# Fitting a nanobody to a class E sortase

The surface we are looking at belongs to a class E sortase from Actinomadura. It is mostly strands, with a bit of helix and a loop, and it mixes hydrophobic side chains with charges of both signs. A nanobody covers it with all three CDRs and a little framework.

Here is the target: MQLRQLLAGAAAGVLGWAGLAAPVDAAAAPALAASVTARPGPGARARQRVELIIPRLRLDGRVREGVSESNLKRGVGHYPGTARPGQVGNAVFLGHRTTGAAPFGDLEELTRDDPVVLVSGNRRYVYRVTGTKIILPGDRRVLAPVPMEPGRAATEGWVTLVTCYPRGFDSHRFVVFAHLDH

And here is the starting nanobody: QVQLVESGGGLAKPGGSLRLSCVATGTIHRAIFMGWYRQAPGKDRELVAEITIGRNTNYADSVKGRFTISRDDAKNAVYLQMSDLKSEDTAVYYCNILDAYITSPSVDLYEYWGQGTRVTVSS

Modelled complex:
Amino acid sequence: MQLRQLLAGAAAGVLGWAGLAAPVDAAAAPALAASVTARPGPGARARQRVELIIPRLRLDGRVREGVSESNLKRGVGHYPGTARPGQVGNAVFLGHRTTGAAPFGDLEELTRDDPVVLVSGNRRYVYRVTGTKIILPGDRRVLAPVPMEPGRAATEGWVTLVTCYPRGFDSHRFVVFAHLDH
Amino acid sequence: QVQLVESGGGLAKPGGSLRLSCVATGTIHRAIFMGWYRQAPGKDRELVAEITIGRNTNYADSVKGRFTISRDDAKNAVYLQMSDLKSEDTAVYYCNILDAYITSPSVDLYEYWGQGTRVTVSS
């Protein structure tokens, strides 16, 4: 039931981020200035609304930034620090199977080549399912820029969808991988 | 066979209004996007507005606050209310629908385009 167990190791890094990110070049990294041309005016918001559409699951819903329990009760959360929609790298999303909105209740129904669509800004990004895997909580390879291959540099856009497994238990995670088609 | 039938284009004065309509004939299964693009002479086709199945809307910056998109799923129709028209809005406007067909082994995406309806804004 609690997806946050996969994230327990990641949650520990949250405090480190607050204290360490400010003095390290990672906080001043080019990623913060990545939107060099489309930067909004003074006082503008940093994030655009993201919508996740998965036709096979009849899912269409807002994605919230962060994987807090409150966000996951309301729907799909984006794992902080992972890629954004359309970017090279791995965009990781969590959703409950049975609790709250339960957006990933039927995640196992996804099959190879099923579309996973992300809408961000005025752009639609179509990903295609490449496979699935059952992992233990805490397997951080799921967060790698190429999913499950932490030593490999990403050259494509990936999406990774994560929920509890089996239904009614949180002893494992069911994971779906998709790569950017367009 | 699906066809998108556009109507509502024509001539307008600056500051005027037009309402574009697009209705799909044939079978649409689950339109996950409906939208409008435009192409002015000598320019690339650009997004004007789109509306998702979840009713989120996206607009080009040049039309925000002046144009409103809406959809009617019972009719498989999408509409563009154009207000405060400017000469820069002169273009051929194309309807676009992305349909998702769910089967047991696959989900297929079919993208449909209309033939275009001309909008001319001149004084």
């Amino acid at each position: 039931m609690q997806l946050r167990q996969l994230l327990a190791g990641a949650a520990a890094g949250v405090l480190g981020w607050a204290g360490l990110a400010a003095p390290v070049d990672a906080a001043a990294a080019p990623a913060l200035a990545a939107s060099v041309t489309a930067r909004p005016g003074p006082g503008a918001r940093a994030r655009q609304r993201v919508e996740l559409i998965i036709p096979r699951l009849r899912l269409d819903g807002r994605v919230r930034e962060g994987v807090s329990e409150s966000n996951l009760k309301r729907g799909v959360g984006h794992y902080p620090g992972t890629a954004r929609p359309g970017q090279v790298g791995n965009a990781v999303f969590l959703g409950h199977r049975t609790t709250g909105a339960a957006p990933f209740g039927d995640l196992e129904e996804l099959t190879r080549d099923d579309p996973v669509v992300l809408v961000s800004g005025n752009r639609r990004y179509v990903y295609r399912v490449t496979g699935t895997k059952i992992i233990l909580p805490g397997d951080r390879r799921v967060l790698a820029p190429v999913p499950m291959e932490p030593g490999r540099a990403a050259t494509e856009g990936w999406v990774t969808l994560v929920t509890c497994y089996p239904r009614g238990f949180d002893s494992h995670r069911f994971v779906v991988f998709a790569h950017l088609d367009h | 066979q699906v066809q998108l039938v556009e109507s509502g284009g024509g001539l307008a004065k600056p500051g005027g209004s037009l309402r574009l309509s697009c209705v799909a004939t044939g079978t649409i299964h689950r339109a996950i996007f409906m939208g409008w693009y435009r192409q002015a002479p000598g320019k690339d086709r650009e997004l004007v507005a789109e509306i998702t199945i979840g009713r989120n809307t996206n607009y080009a910056d040049s039309v925000k606050g002046r144009f409103t998109i809406s959809r009617d799923d019972a009719k498989n129709a999408v509409y563009l209310q154009m207000s405060d028209l400017k000469s820069e809005d002169t273009a051929v406007y194309y309807c676009n629908i992305l349909d998702a067909y769910i089967t047991s082994p696959s989900v297929d995406l079919y993208e449909y385009w209309g033939q275009g309806t001309r909008v001319t804004v001149s004084s």

Every structure and outcome here is a model's prediction, plausible but untested. Numbering runs sequentially along each chain, without an antibody scheme. Each step edits the best design so far, the incumbent, and is compared with it.

## 1. F33G+T103Q

Given F33G+T103Q, the model expects diminished binding. The binder's F33, in CDR1, rests against target V117, V119 and R124, while T103, in CDR3, hydrogen-bonds through its backbone to target R56. The variant has no dependable pose. Removing the ring could leave a gap, but we cannot separate the two edits.

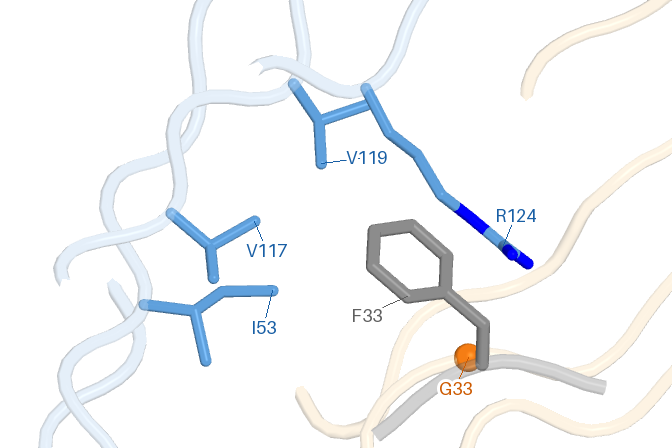
F33G beside target I53, V117, V119 and R124, with the old side chain gray, the new orange and the target blue. In every panel, a dashed line is a polar contact in that particular model; the discussion ignores those that don't recur across predictions.

## 2. S104P+S106R

Here is the prediction for S104P+S106R: binding is down. In CDR3, S104 makes a backbone hydrogen bond to target R56, and S106 grazes target R56 and D114. The model cannot place the variant reliably. Proline may constrain the loop, or arginine may repel target R56.

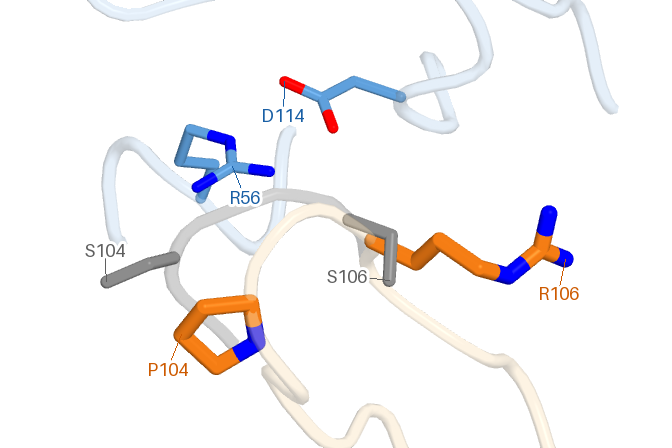
S104P and S106R near target R56 and D114.

## 3. F33Y+I102Y

For predicted binding, F33Y+I102Y is highly detrimental. One edit adds a hydroxyl to the ring lying on target V117, V119 and R124; the other enlarges a CDR3 side chain resting on target P55. No clear pose emerges. Either site may lack room for tyrosine.

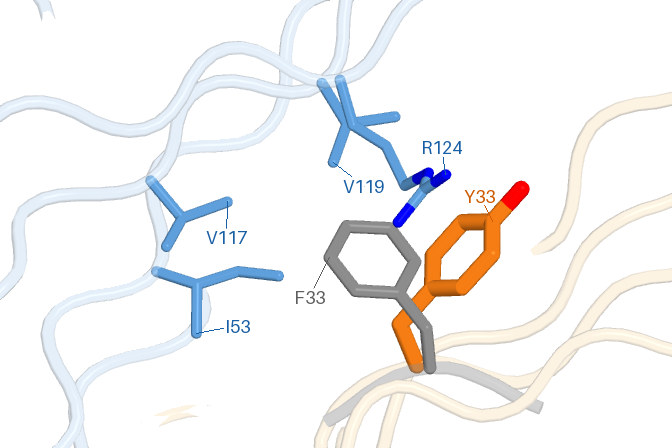
F33Y with target I53, V117, V119 and R124.

## 4. T52D

Now we alter the binder by T52D, and its modelled grip loosens greatly. T52, in CDR2, lies against target E51 and hydrogen-bonds to it. The new pose is uncertain, but charge repulsion is a likely cause: aspartate brings a carboxylate toward target E51 and D60. The starting design remains the incumbent.

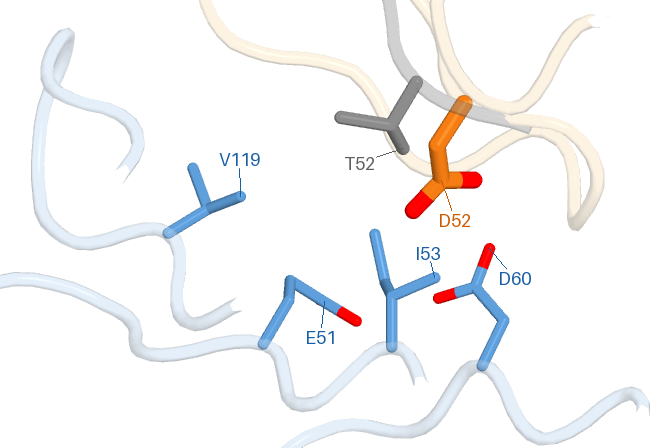
T52D among target E51, I53, D60 and V119.

## 5. T52R

The T52R variant is predicted to bind far more strongly than the incumbent. Where threonine reached target E51, arginine lies along target E51, I53 and D60 and forms salt bridges with both acids. Binder I32 loses touch with target I53, and binder I53 with target D60.

Put this beside the aspartate, and we can infer that this acidic patch favors a long, positive partner. T52R is carried forward into the new incumbent.

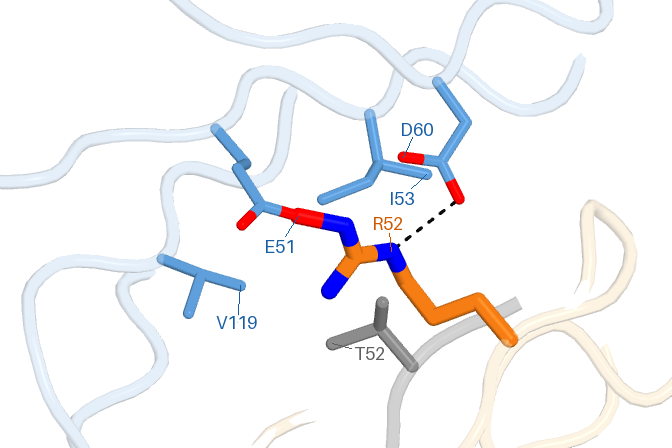
T52R among target E51, I53, D60 and V119.

## 6. N96Y+L109E

With N96Y+L109E, the model expects greatly diminished binding. Both sit in CDR3: N96 hydrogen-bonds to target R124, and L109 nestles against target P115 and V126. There is no trustworthy pose to inspect. Tyrosine may disrupt the hydrogen bond, and glutamate seems a poor match for nonpolar neighbors.

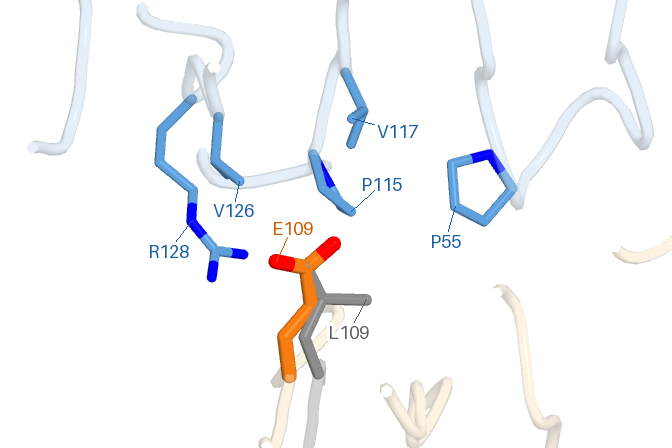
L109E near target P55, P115, V117, V126 and R128.

## 7. V107P

The model's call for V107P is that binding goes down. This CDR3 valine sits against target P55, R56 and P115. Proline keeps P115 but shifts to target D113 and D114, with a backbone hydrogen bond to target R128.

Elsewhere, binder R30 gains a hydrogen bond to the backbone of target P55, and binder I32 meets target I53 and P55. But binder R52 loses target D60, salt bridge included. The new contacts apparently do not repay the losses.

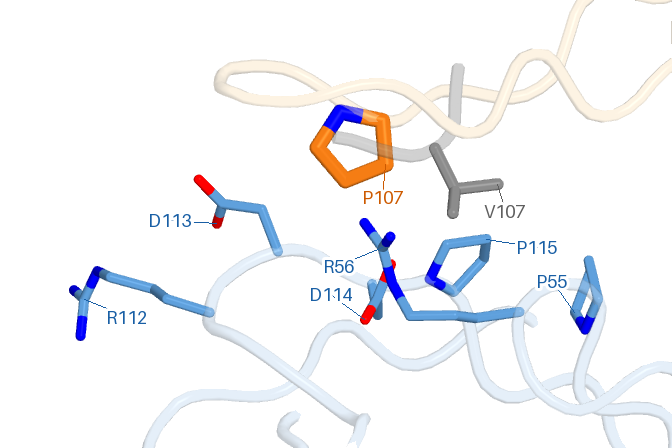
V107P with target P55, R56, R112, D113, D114 and P115.

## 8. L98K+V107M

For binding, L98K+V107M is computed to be very harmful. L98, in CDR3, only brushes target R124, and V107 occupies that spot by target P55, R56 and P115. The variant's placement is unresolved. Lysine could repel the arginine, or methionine could be too long.

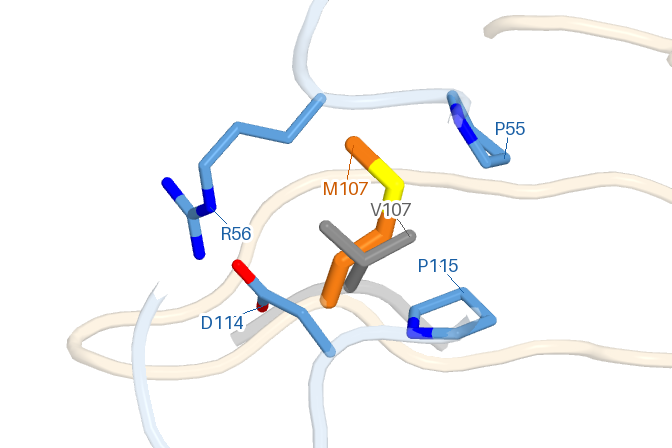
V107M beside target P55, R56, D114 and P115.

## 9. N96D+L109N

Alter the binder by N96D+L109N, and its predicted hold becomes much weaker. You might expect aspartate to turn the hydrogen bond with target R124 into a salt bridge, but we have no reliable pose to check. Asparagine, meanwhile, replaces the leucine on target P115 and V126, and that loss of hydrophobic surface could mask any benefit.

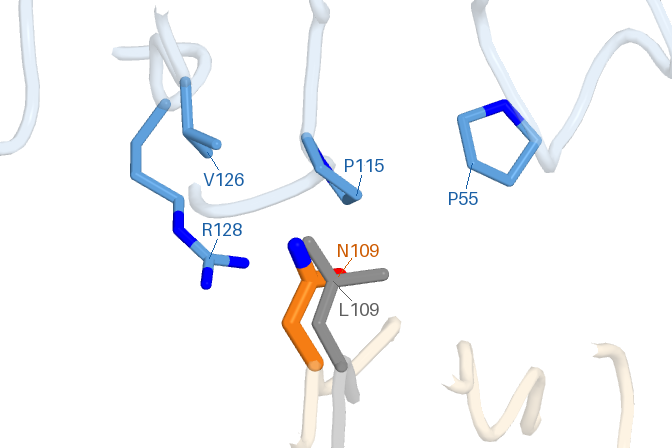
L109N near target P55, P115, V126 and R128.

## 10. E111K

The E111K variant is expected to bind far less strongly than the incumbent. Binder E111, in CDR3, forms a salt bridge with target R124. The variant yields no convincing pose, but this edit stands alone, and reversing the charge presumably turns attraction into repulsion.

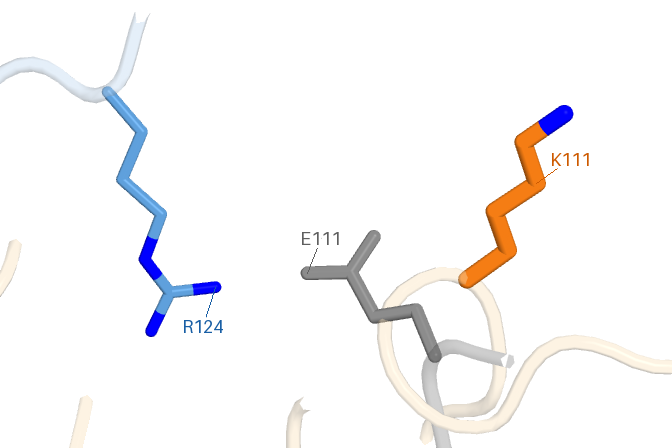
E111K and target R124, with the variant laid onto the incumbent's pose.

## 11. N58F

Given N58F, the model expects reduced binding. Binder N58, in CDR2, hydrogen-bonds to target N122 and the backbone of target G121. Phenylalanine covers both residues but makes neither bond.

Binder R30 picks up a hydrogen bond to the backbone of target P55, and binder I32 and F33 meet target I53. Yet binder R52 again lets go of target D60. Polar contacts seem worth more here than added packing.

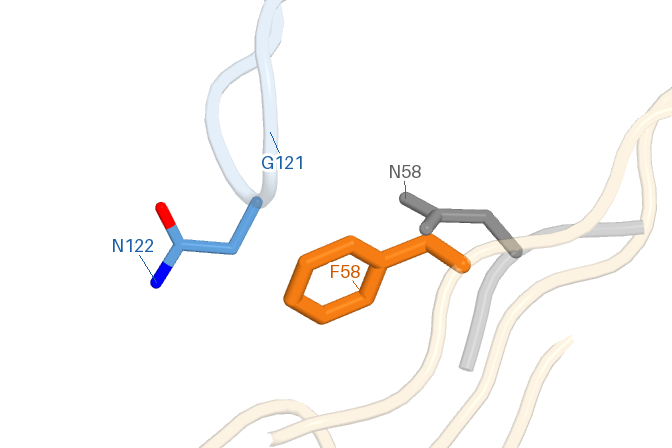
N58F against target G121 and N122.

## 12. S106E

Here is the forecast for S106E: binding falls. Like serine, glutamate only skims target R56 and D114, and binder P105 even gains a backbone hydrogen bond to target R56. The contacts do not explain this result.

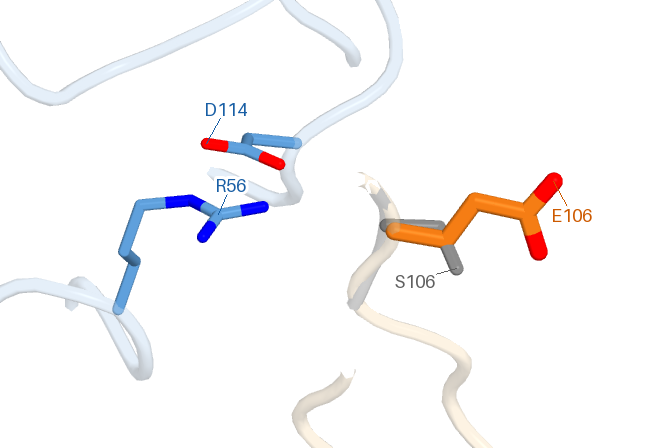
S106E near target R56 and D114.

## 13. A100M

In the model, A100M is severely detrimental to binding. This small CDR3 side chain sits against target P55. With methionine the pose is in doubt, and the simplest inference is that the longer chain does not fit.

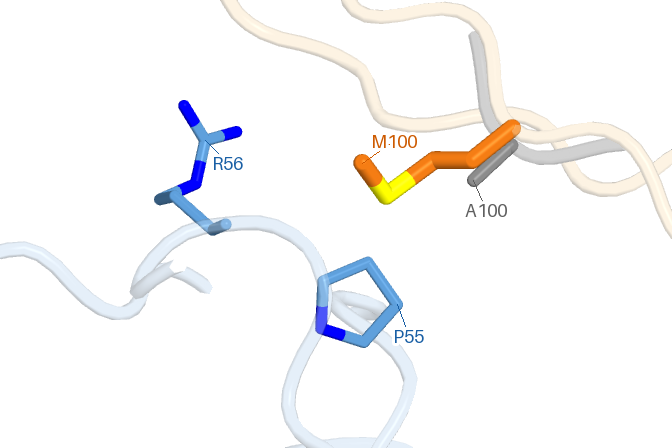
A100M beside target P55 and R56, with the variant laid onto the incumbent's pose.

## 14. N56L+L109K

We change the binder by N56L+L109K, and its computed grip slackens sharply. Binder N56, in CDR2, has only slight contact with target E51 and D60, while L109 rests on target P115 and V126. No credible pose results. Acidic, neutral polar and basic replacements for L109 have now all fared badly, which suggests a hydrophobic preference, though each came with another edit.

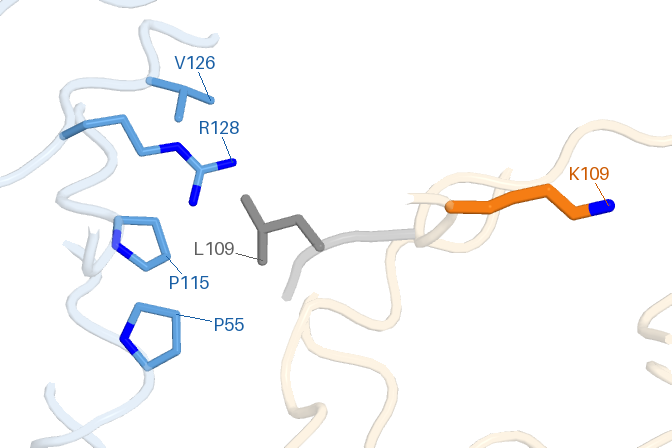
L109K near target P55, P115, V126 and R128, with the variant laid onto the incumbent's pose.

## 15. N58K+P105R

The N58K+P105R variant is predicted to bind more strongly than the incumbent. Lysine gives up the hydrogen bond to target N122, keeps the one to the backbone of target G121, and adds a salt bridge with target E51. In CDR3, P105 grazes target R56 and T111, and its replacement just grazes R56. Binder R52 loses contact with target I53 but retains its salt bridges.

The lysine offers the readier explanation, although neither edit is tested alone. Both are carried forward.

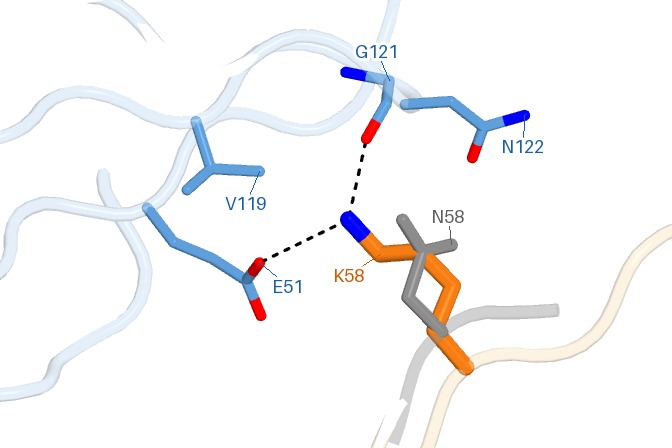
N58K with target E51, V119, G121 and N122.

## What this target wants

The best design overall carries T52R+N58K+P105R. It is predicted to bind far better than the start, with moderate confidence in the modelled interface.

Here is its sequence: QVQLVESGGGLAKPGGSLRLSCVATGTIHRAIFMGWYRQAPGKDRELVAEIRIGRNTKYADSVKGRFTISRDDAKNAVYLQMSDLKSEDTAVYYCNILDAYITSRSVDLYEYWGQGTRVTVSS

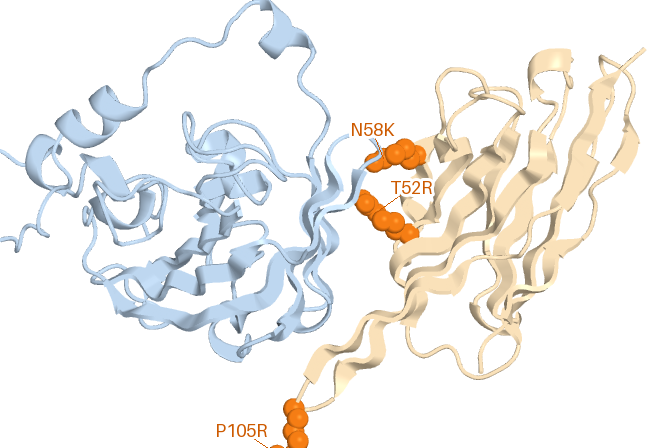
The whole final complex, with the target pale blue, the binder pale orange and the changed side chains as orange spheres.

The predictions favor matching each charged patch. Target E51 and D60 suit arginine at binder position 52, and probably lysine at 58, which also hydrogen-bonds to the target's loop. Target R124 suits an acid at binder position 111, with binder E50 and N96 also engaging it.

Alongside those charges, the predictions favor keeping the nonpolar contacts: a small residue at binder position 100 against target P55, valine at 107 by target P55 and P115 and, on less direct evidence, binder F33, I102 and L109. They argue against an acid at binder position 52, 106 or probably 109, a base at 111, a ring at 58, extra bulk at 100, and edits that pull binder R52 away from target D60.